# Side-chain substitutions in a minibinder for holo-ACP synthase

The target was holo-ACP synthase from Micrococcales.

Target sequence: MILRNGVDIVDLTDLQRRMDRSQNDLLAAFLTKAEQDYVNGRVDRAGTRWAAKEATMKSLGLGLDVIGPHDVEVVDNGGAPGLILHGGAIRRARELNLTIWTLSLSHTPQFAIASVVAFGESHA

Starting binder sequence: NPNSADGPGWKDNLMDSLTKKREEVTEAAGGDLEKMRAGFRKAKEELLEEYKDNPRALSIIDDYFEFIDKAIERAMQ

Computed backbone of the complex, before any changes:
């Protein structure tokens, strides 16, 4: 049995400055199209997605691939957030035998936080 | 110049280049964290030169490579 976790906090004032500096074009570099549609330019929603990507990467650690921000996708399942892993992230999850993923998100006006827990069976 | 602010495809080109550079540096480094760090520094410099006349692109490049560098720094602890 293997258990991995990650947590990350995003400063929303800082993220808003980065978004303003690029006229929100930054979001395309970090968010999938579906995430961009959900976020709709809101810094609190962008911040939770950003924090989730960072938290997920911390839980996976660095393997042979550097995981890109599009490799971790936050989905909205009618209230409870979820994760879809792609590319380097799903390859790393397979290396670690992590099969169950949980995600929790929260924010204040100043910060967004994401908490990730992943579970699976270790190889013999 | 398709990468200038006047170029109609510069956003798509930049997104493709960010992914391509990340994959190329990762493959060349073969798991060596110092090679990853050096390779990403070089890739960033190349993209900053390529997009030097596009301030929005320059801002995105800076933030993207900062994100990557944080991941490498965590692995090096």
């Amino acid at each position: 049995m293997i258990l991995r976790n990650g947590v990350d906090i995003v400063d929303l004032t800082d993220l808003q400055r980065r978004m303003d500096r690029s006229q929100n074009d930054l979001l395309a570099a970090f968010l999938t199209k579906a995430e961009q549609d959900y976020v709709n330019g809101r810094v609190d929603r962008a911040g939770t997605r950003w924090a989730a990507k960072e938290a997920t990467m911390k839980s996976l650690g660095l393997g042979l691939d550097v995981i890109g921000p599009h490799d971790v996708e936050v989905v909205d399942n009618g209230g409870a957030p979820g994760l879809i892993l792609h590319g380097g992230a799903i390859r790393r999850a397979r290396e670690l035998n992590l099969t169950i993923w949980t995600l929790s998100l929260s924010h204040t006006p100043q910060f967004a936080i994401a908490s990730v827990v992943a579970f699976g069976e270790s190889h013999a | 110049n398709p990468n200038s602010a006047d170029g109609p495809g510069w956003k798509d080109n930049l997104m493709d280049s960010l992914t391509k550079k990340r994959e190329e540096v990762t493959e060349a480094a073969g798991g060596d964290l110092e090679k990853m760090r050096a390779g990403f520094r070089k890739a960033k410099e190349e993209l900053l030169e390529e997009y030097k006349d596009n301030p929005r692109a320059l801002s995105i490049i800076d933030d993207y490579f900062e994100f990557i560098d944080k991941a490498i720094e965590r692995a090096m602890q």

Nothing here was measured: every structure and every effect on binding is a computed prediction.

## 1. Glutamate in place of Arg56

With glutamate in place of Arg56, in the binder's third helix, the mutant was predicted to bind worse than the starting design, which was the initial baseline. The arginine had lain against the target's Ser22 and Gln23 and formed a salt bridge with its Asp25. Glutamate still reached Ser22, but put a negative charge beside Asp25. Trading attraction for repulsion probably explained the decline, and arginine stayed.

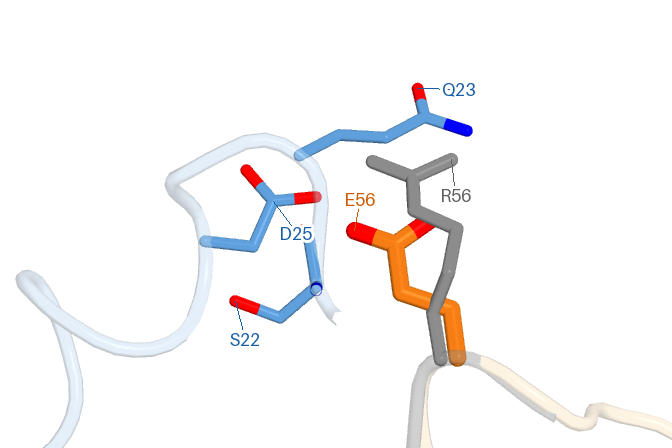
Glutamate in place of Arg56 near the target's Ser22, Gln23 and Asp25, with the old side chain gray, the new one orange and target residues blue. Dashes in these pictures mark polar contacts in a single prediction; some don't hold up in repeat predictions, and the text doesn't count them.

## 2. Asparagine in place of Ser59

Asparagine in place of Ser59, also in the third helix, gave what was expected to be a weaker binder. Serine had made a hydrogen bond to the target's Arg21. Asparagine bonded to that arginine's backbone and rested against the residue, so the contacts offered no clear reason for the loss. The baseline kept serine.

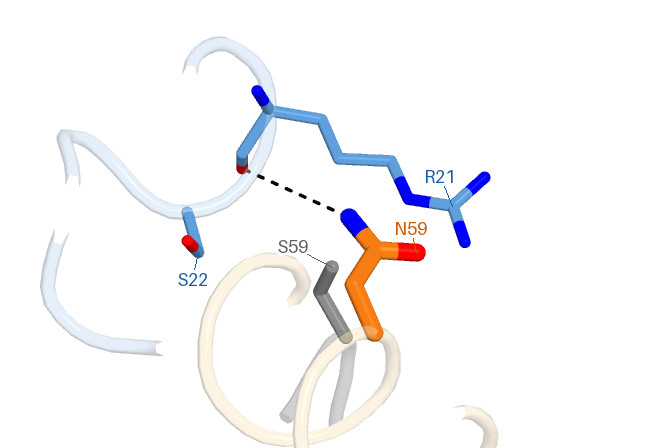
Asparagine in place of Ser59, with the target's Arg21 and Ser22.

## 3. Substitutions at Arg56, Ser59 and Phe67

This mutant carried glutamine in place of Arg56, glycine in place of Ser59 and alanine in place of Phe67. It was predicted to bind far worse, and could not be placed reliably on the target.

The original third-helix residues had supplied the salt bridge to the target's Asp25, the hydrogen bond to its Arg21, and aromatic packing against its Phe30, Glu54, Met57 and Pro69. The substitutions removed a charge, a hydroxyl and a large ring at once, so blame could not be assigned to any one. None was kept.

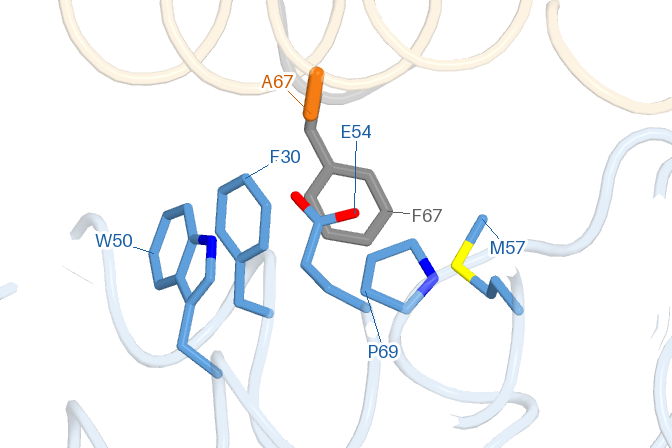
Alanine in place of Phe67, laid onto the earlier pose, with the target's Phe30, Trp50, Glu54, Met57 and Pro69.

## 4. Histidine in place of Phe67

On its own, histidine in place of Phe67 was expected to make a much weaker binder, with no trustworthy binding mode. Histidine retains a flat ring, but one that is smaller and more polar. The target's Phe30, Met57 and Pro69 formed a largely hydrophobic patch that probably offered little compensation for taking the ring nitrogens out of water. Phenylalanine remained.

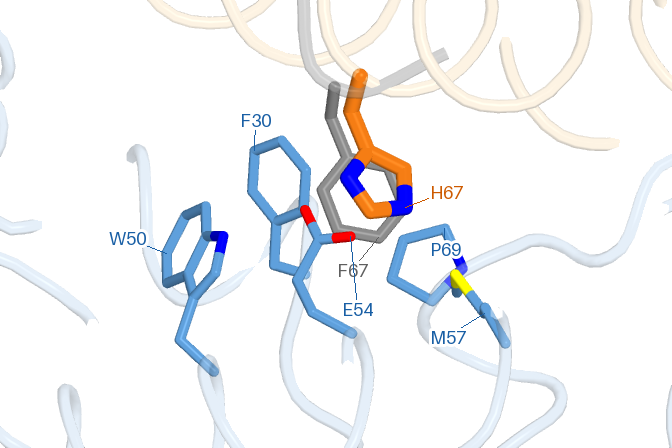
Histidine in place of Phe67, with the target's Phe30, Trp50, Glu54, Met57 and Pro69.

## 5. Leucine in place of Lys11

Leucine in place of Lys11, in the binder's first helix, left predicted binding about the same. Lysine had both touched the target's Asp25 and paired with its charge. Leucine gave up the salt bridge but packed against Asp25 and the target's Ala28. Either the new packing offset the loss or that bridge contributed little. The baseline was unchanged.

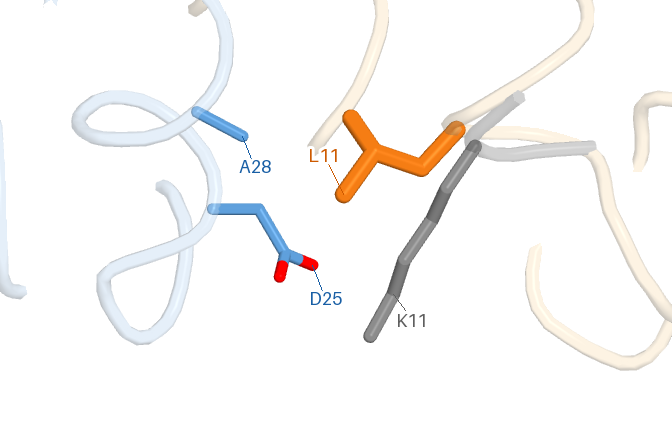
Leucine in place of Lys11, with the target's Asp25 and Ala28.

## 6. Tryptophan in place of Tyr64

A weaker binder was expected from tryptophan in place of Tyr64, in the third helix. Both rings sat against the target's Phe30 and Pro69. The mutant even added contacts, from binder Asp63 to target Phe30 and from binder Phe67 to target Lys53. The larger ring may have nudged its neighbors into a poorer fit, but the contacts did not establish that. Tyrosine was retained.

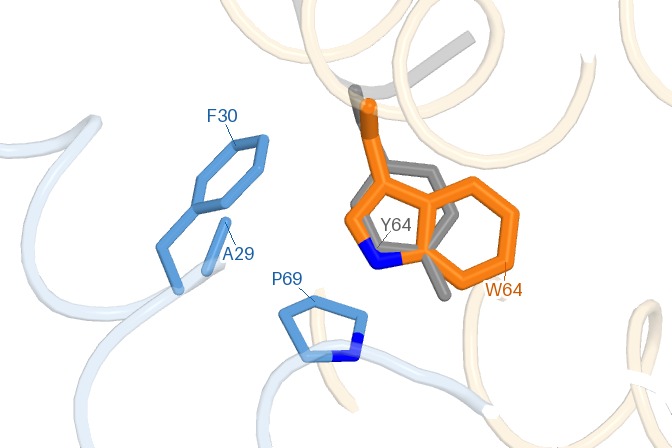
Tryptophan in place of Tyr64, with the target's Ala29, Phe30 and Pro69.

## 7. Leucine in place of Ala75

Near the end of the third helix, leucine in place of Ala75 was predicted to bind worse. Alanine had touched Leu62 in a target loop, and leucine reached both that residue and the adjacent Gly61. Nothing was visibly lost, so crowding against the loop was only a possible explanation. Alanine stayed.

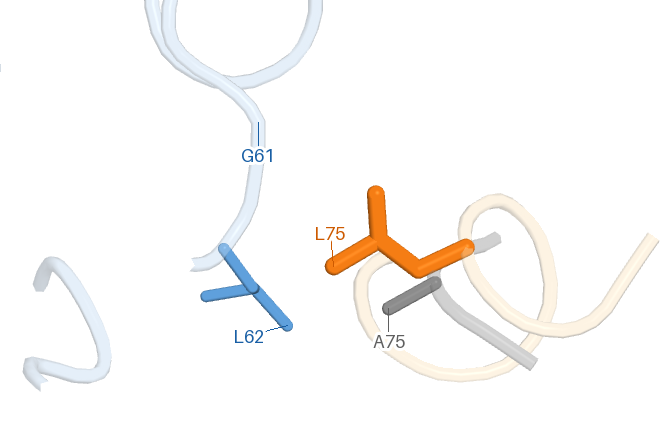
Leucine in place of Ala75, with the target's Gly61 and Leu62.

## 8. Glutamate in place of Tyr64

The mutant with glutamate in place of Tyr64 was predicted to bind far worse. The binder adopted a different pose, in which the glutamate hydrogen-bonded to the target's Asn5 and Ser115 and no longer met its Phe30 and Pro69. A carboxylate is a poor partner for those nonpolar rings, which would explain why it cost more than tryptophan had. The substitution was dropped.

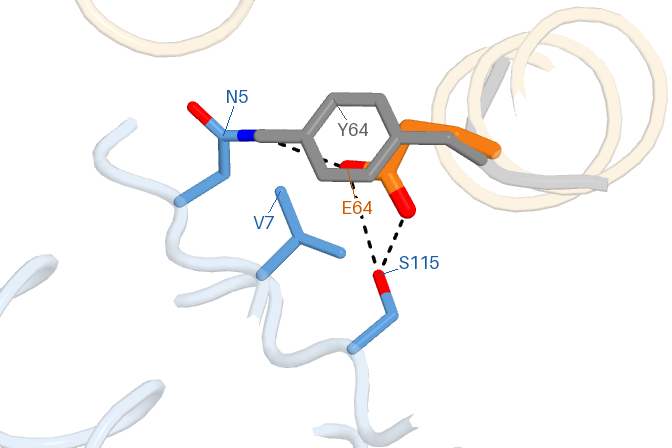
Glutamate in place of Tyr64, with the old binder laid onto the new pose and the target's Asn5, Val7 and Ser115 drawn.

## 9. Valine in place of Met15

Valine in place of Met15, in the first helix, was expected to give a stronger binder. Like methionine, it packed against the target's Ala28 and Ala29. Elsewhere, binder Lys11 now touched target Ala28, and binder Arg56 gained a hydrogen bond to target Gln23. A shorter, less flexible side chain may have let the binder settle more closely onto these small alanines. This mutant became the baseline.

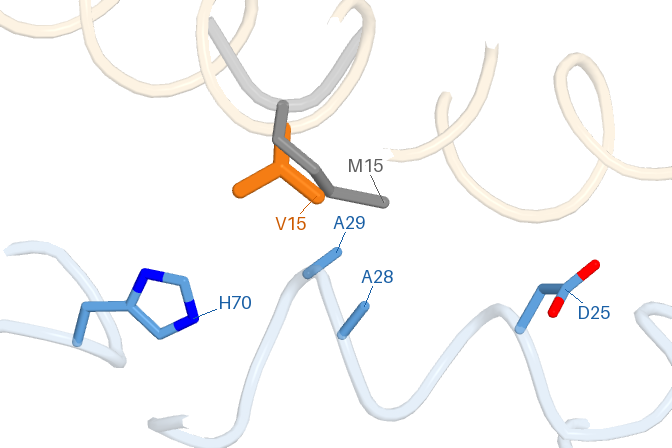
Valine in place of Met15, with the target's Asp25, Ala28, Ala29 and His70.

## 10. Lysine in place of Arg56

Predicted binding was essentially unchanged with lysine in place of Arg56. Lysine lost the hydrogen bond to the target's Gln23, but lay along its Ser22, Gln23 and Asp25 and preserved the salt bridge. Together with the glutamate result, this suggested that positive charge mattered more here than which basic residue supplied it. The baseline kept arginine.

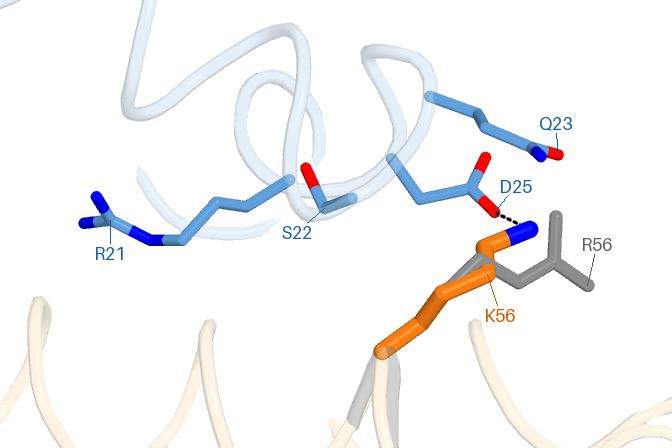
Lysine in place of Arg56, with the target's Arg21, Ser22, Gln23 and Asp25.

## 11. Asparagine in place of Thr26

With asparagine in place of Thr26, in the first helix, the design was predicted to bind better. Threonine had simply rested on Asp65 in the target loop. Asparagine kept that contact and added a hydrogen bond to the backbone of the target's Val66. Binder Met36 also gained contact with target Asp65, and binder Ile72 with target Val66.

Loops often leave backbone groups free for hydrogen bonding, and the amide probably helped by satisfying one. Asn26 joined Val15 in the baseline.

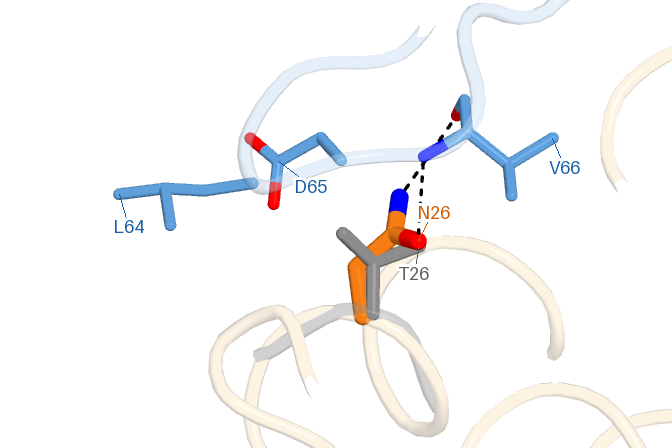
Asparagine in place of Thr26, with the target's Leu64, Asp65 and Val66.

## 12. Tyrosine in place of Asp63

Tyrosine in place of Asp63, in the third helix, was expected to make a weaker binder. Aspartate had touched the target's Arg18 and Leu26 and formed salt bridges with its Arg18 and Arg21. Tyrosine kept the packing, extended it to the target's Phe30 and Trp50, and hydrogen-bonded to Trp50, but could not replace the charge.

Binder Ser59 also lost its hydrogen bond to target Arg21, and binder Phe67 lost the contact it had by then made with target Trp50. These losses apparently outweighed the added aromatic surface, so aspartate stayed.

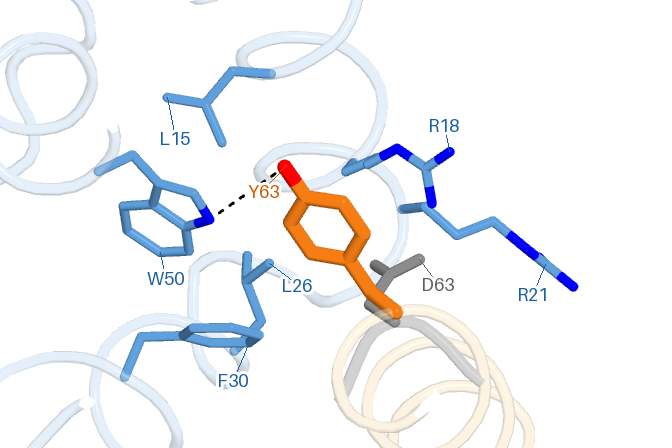
Tyrosine in place of Asp63, with the target's Leu15, Arg18, Arg21, Leu26, Phe30 and Trp50.

## 13. Valine in place of Phe67

The mutant carrying valine in place of Phe67 was predicted to bind worse. Phenylalanine had spanned the target's Phe30, Trp50, Glu54, Met57 and Pro69, whereas valine reached only Phe30. The binder's Val15 and Met36 lost contact with the target's Ala29 and Val66, respectively, and binder Arg74 lost its salt bridge to target Glu54.

Valine's penalty was milder than histidine's, though on a different baseline, suggesting that this site needed both nonpolar character and bulk. Phenylalanine was kept.

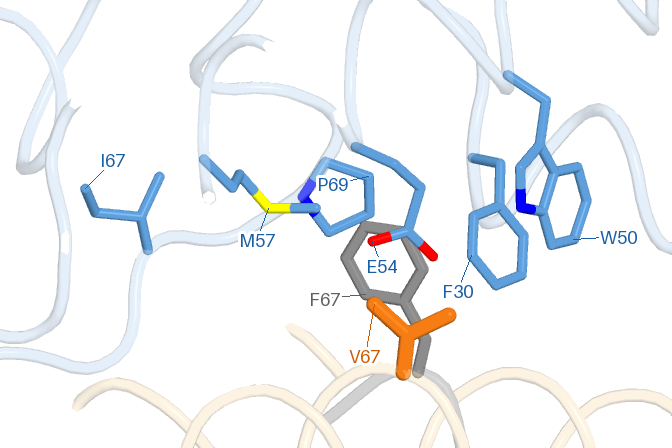
Valine in place of Phe67, with the target's Phe30, Trp50, Glu54, Met57, Ile67 and Pro69.

## 14. Substitutions at Phe40, Ile60 and Lys70

Leucine in place of Phe40, glutamate in place of Ile60 and tryptophan in place of Lys70 were introduced together. A much weaker binder was expected, and no dependable pose emerged.

Phe40, in the binder's second helix, had packed against the target's Val66. In the third helix, Ile60 had covered the target's Ser22, Asp25 and Leu26, while Lys70 had paired with its Glu54. An acid next to Asp25, a lost salt bridge and altered packing were all plausible causes, but could not be separated. The baseline stood.

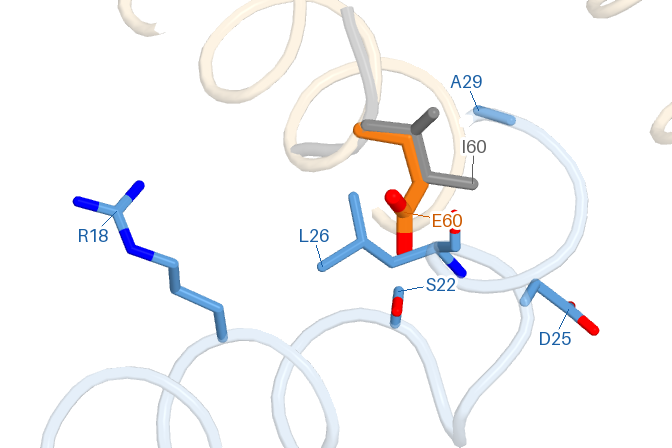
Glutamate in place of Ile60, laid onto the earlier pose, with the target's Arg18, Ser22, Asp25, Leu26 and Ala29.

## 15. Substitutions at Arg56, Ala71 and Ile72

This mutant combined lysine in place of Arg56, glutamine in place of Ala71 and valine in place of Ile72, all in the third helix. It was predicted to bind better.

Lysine again kept the salt bridge to the target's Asp25 and lost the hydrogen bond to its Gln23. Ala71 had only grazed the target's Leu62 and Val66, but glutamine packed against its Met57, Val66 and Ile67 and hydrogen-bonded to the Ile67 backbone. Val72 merely brushed the loop where isoleucine had pressed on target Val66. Binder Asn26 and Asp63 gained contacts with target Val66 and Phe30, respectively, while binder Met36 lost target Asp65 and binder Arg74 lost its bridge to target Glu54.

Lysine alone had made little difference earlier. Glutamine's backbone bond was chemically attractive, but its contribution was never separated from valine's. All three substitutions entered the baseline.

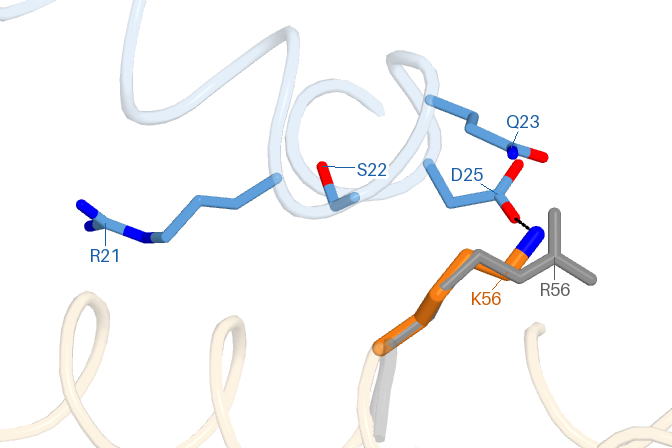
Lysine in place of Arg56, with the target's Arg21, Ser22, Gln23 and Asp25.

## 16. Substitutions at Gly30, Gly31 and Glu66

With leucine in place of Gly30, tryptophan in place of Gly31 and tryptophan in place of Glu66, the mutant was predicted to bind far worse, and its position on the target was uncertain.

The glycines, in a binder loop, had scarcely met the target's Leu64. Glu66, in the third helix, had formed a salt bridge with the target's Arg18. Glycine permits backbone angles that larger residues resist, so loop strain could have contributed, as could added bulk or the lost charge. None of these substitutions was isolated or carried forward.

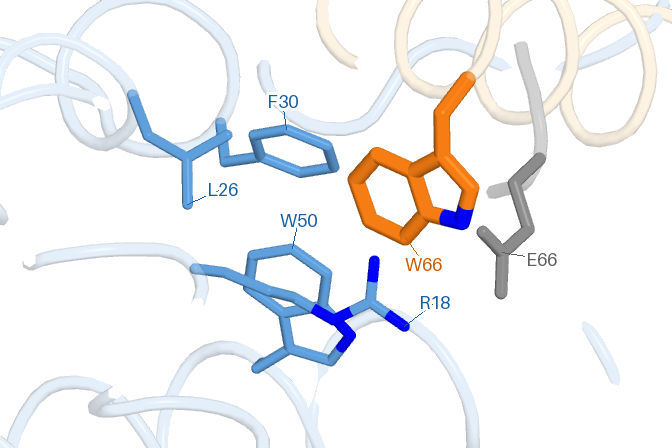
Tryptophan in place of Glu66, laid onto the earlier pose, with the target's Arg18, Leu26, Phe30 and Trp50.

## The final design and what the target favored

The best design overall was mutant 15, which differed from the start by Val15, Asn26, Lys56, Gln71 and Val72. It had a confidently modelled interface and was expected to be a much stronger binder than the starting design.

Final sequence: NPNSADGPGWKDNLVDSLTKKREEVNEAAGGDLEKMRAGFRKAKEELLEEYKDNPKALSIIDDYFEFIDKQVERAMQ

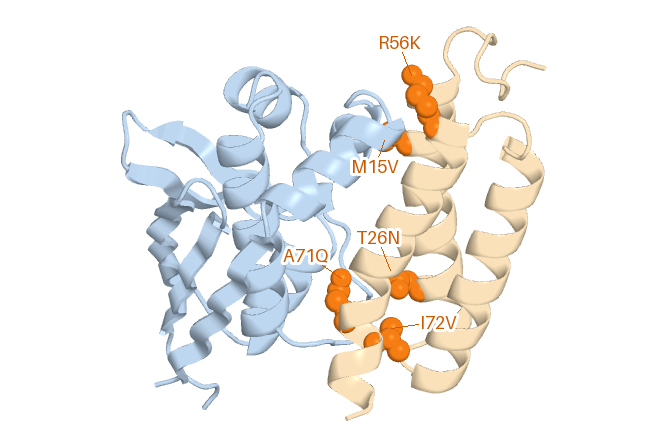
The final complex, with the target pale blue, the binder pale orange and side chains that differ from the start shown as orange spheres.

The predictions favored an aromatic center, with binder Tyr64 and Phe67 on the target's hydrophobic patch around Phe30 and Pro69. Beside it they favored matched charges: arginine or lysine at binder position 56 for target Asp25, and aspartate at 63 for target Arg18 and Arg21. Binder Ile60 and the salt bridges from binder Glu66 and Lys70 also persisted, though none was tested alone.

Around this center, the preferred side chains were a compact valine at binder position 15 against the target's Ala28 and Ala29, and an amide at 26 reaching the target loop's backbone. Gln71 bonded to the same loop, with support only from a combined mutant.

The predictions argued against an acid at binder position 56 or 64, a smaller or more polar residue at 67, and giving up the charge at 63. They also disfavored the larger side chains tried at 59, 64 and 75, even where those added contacts.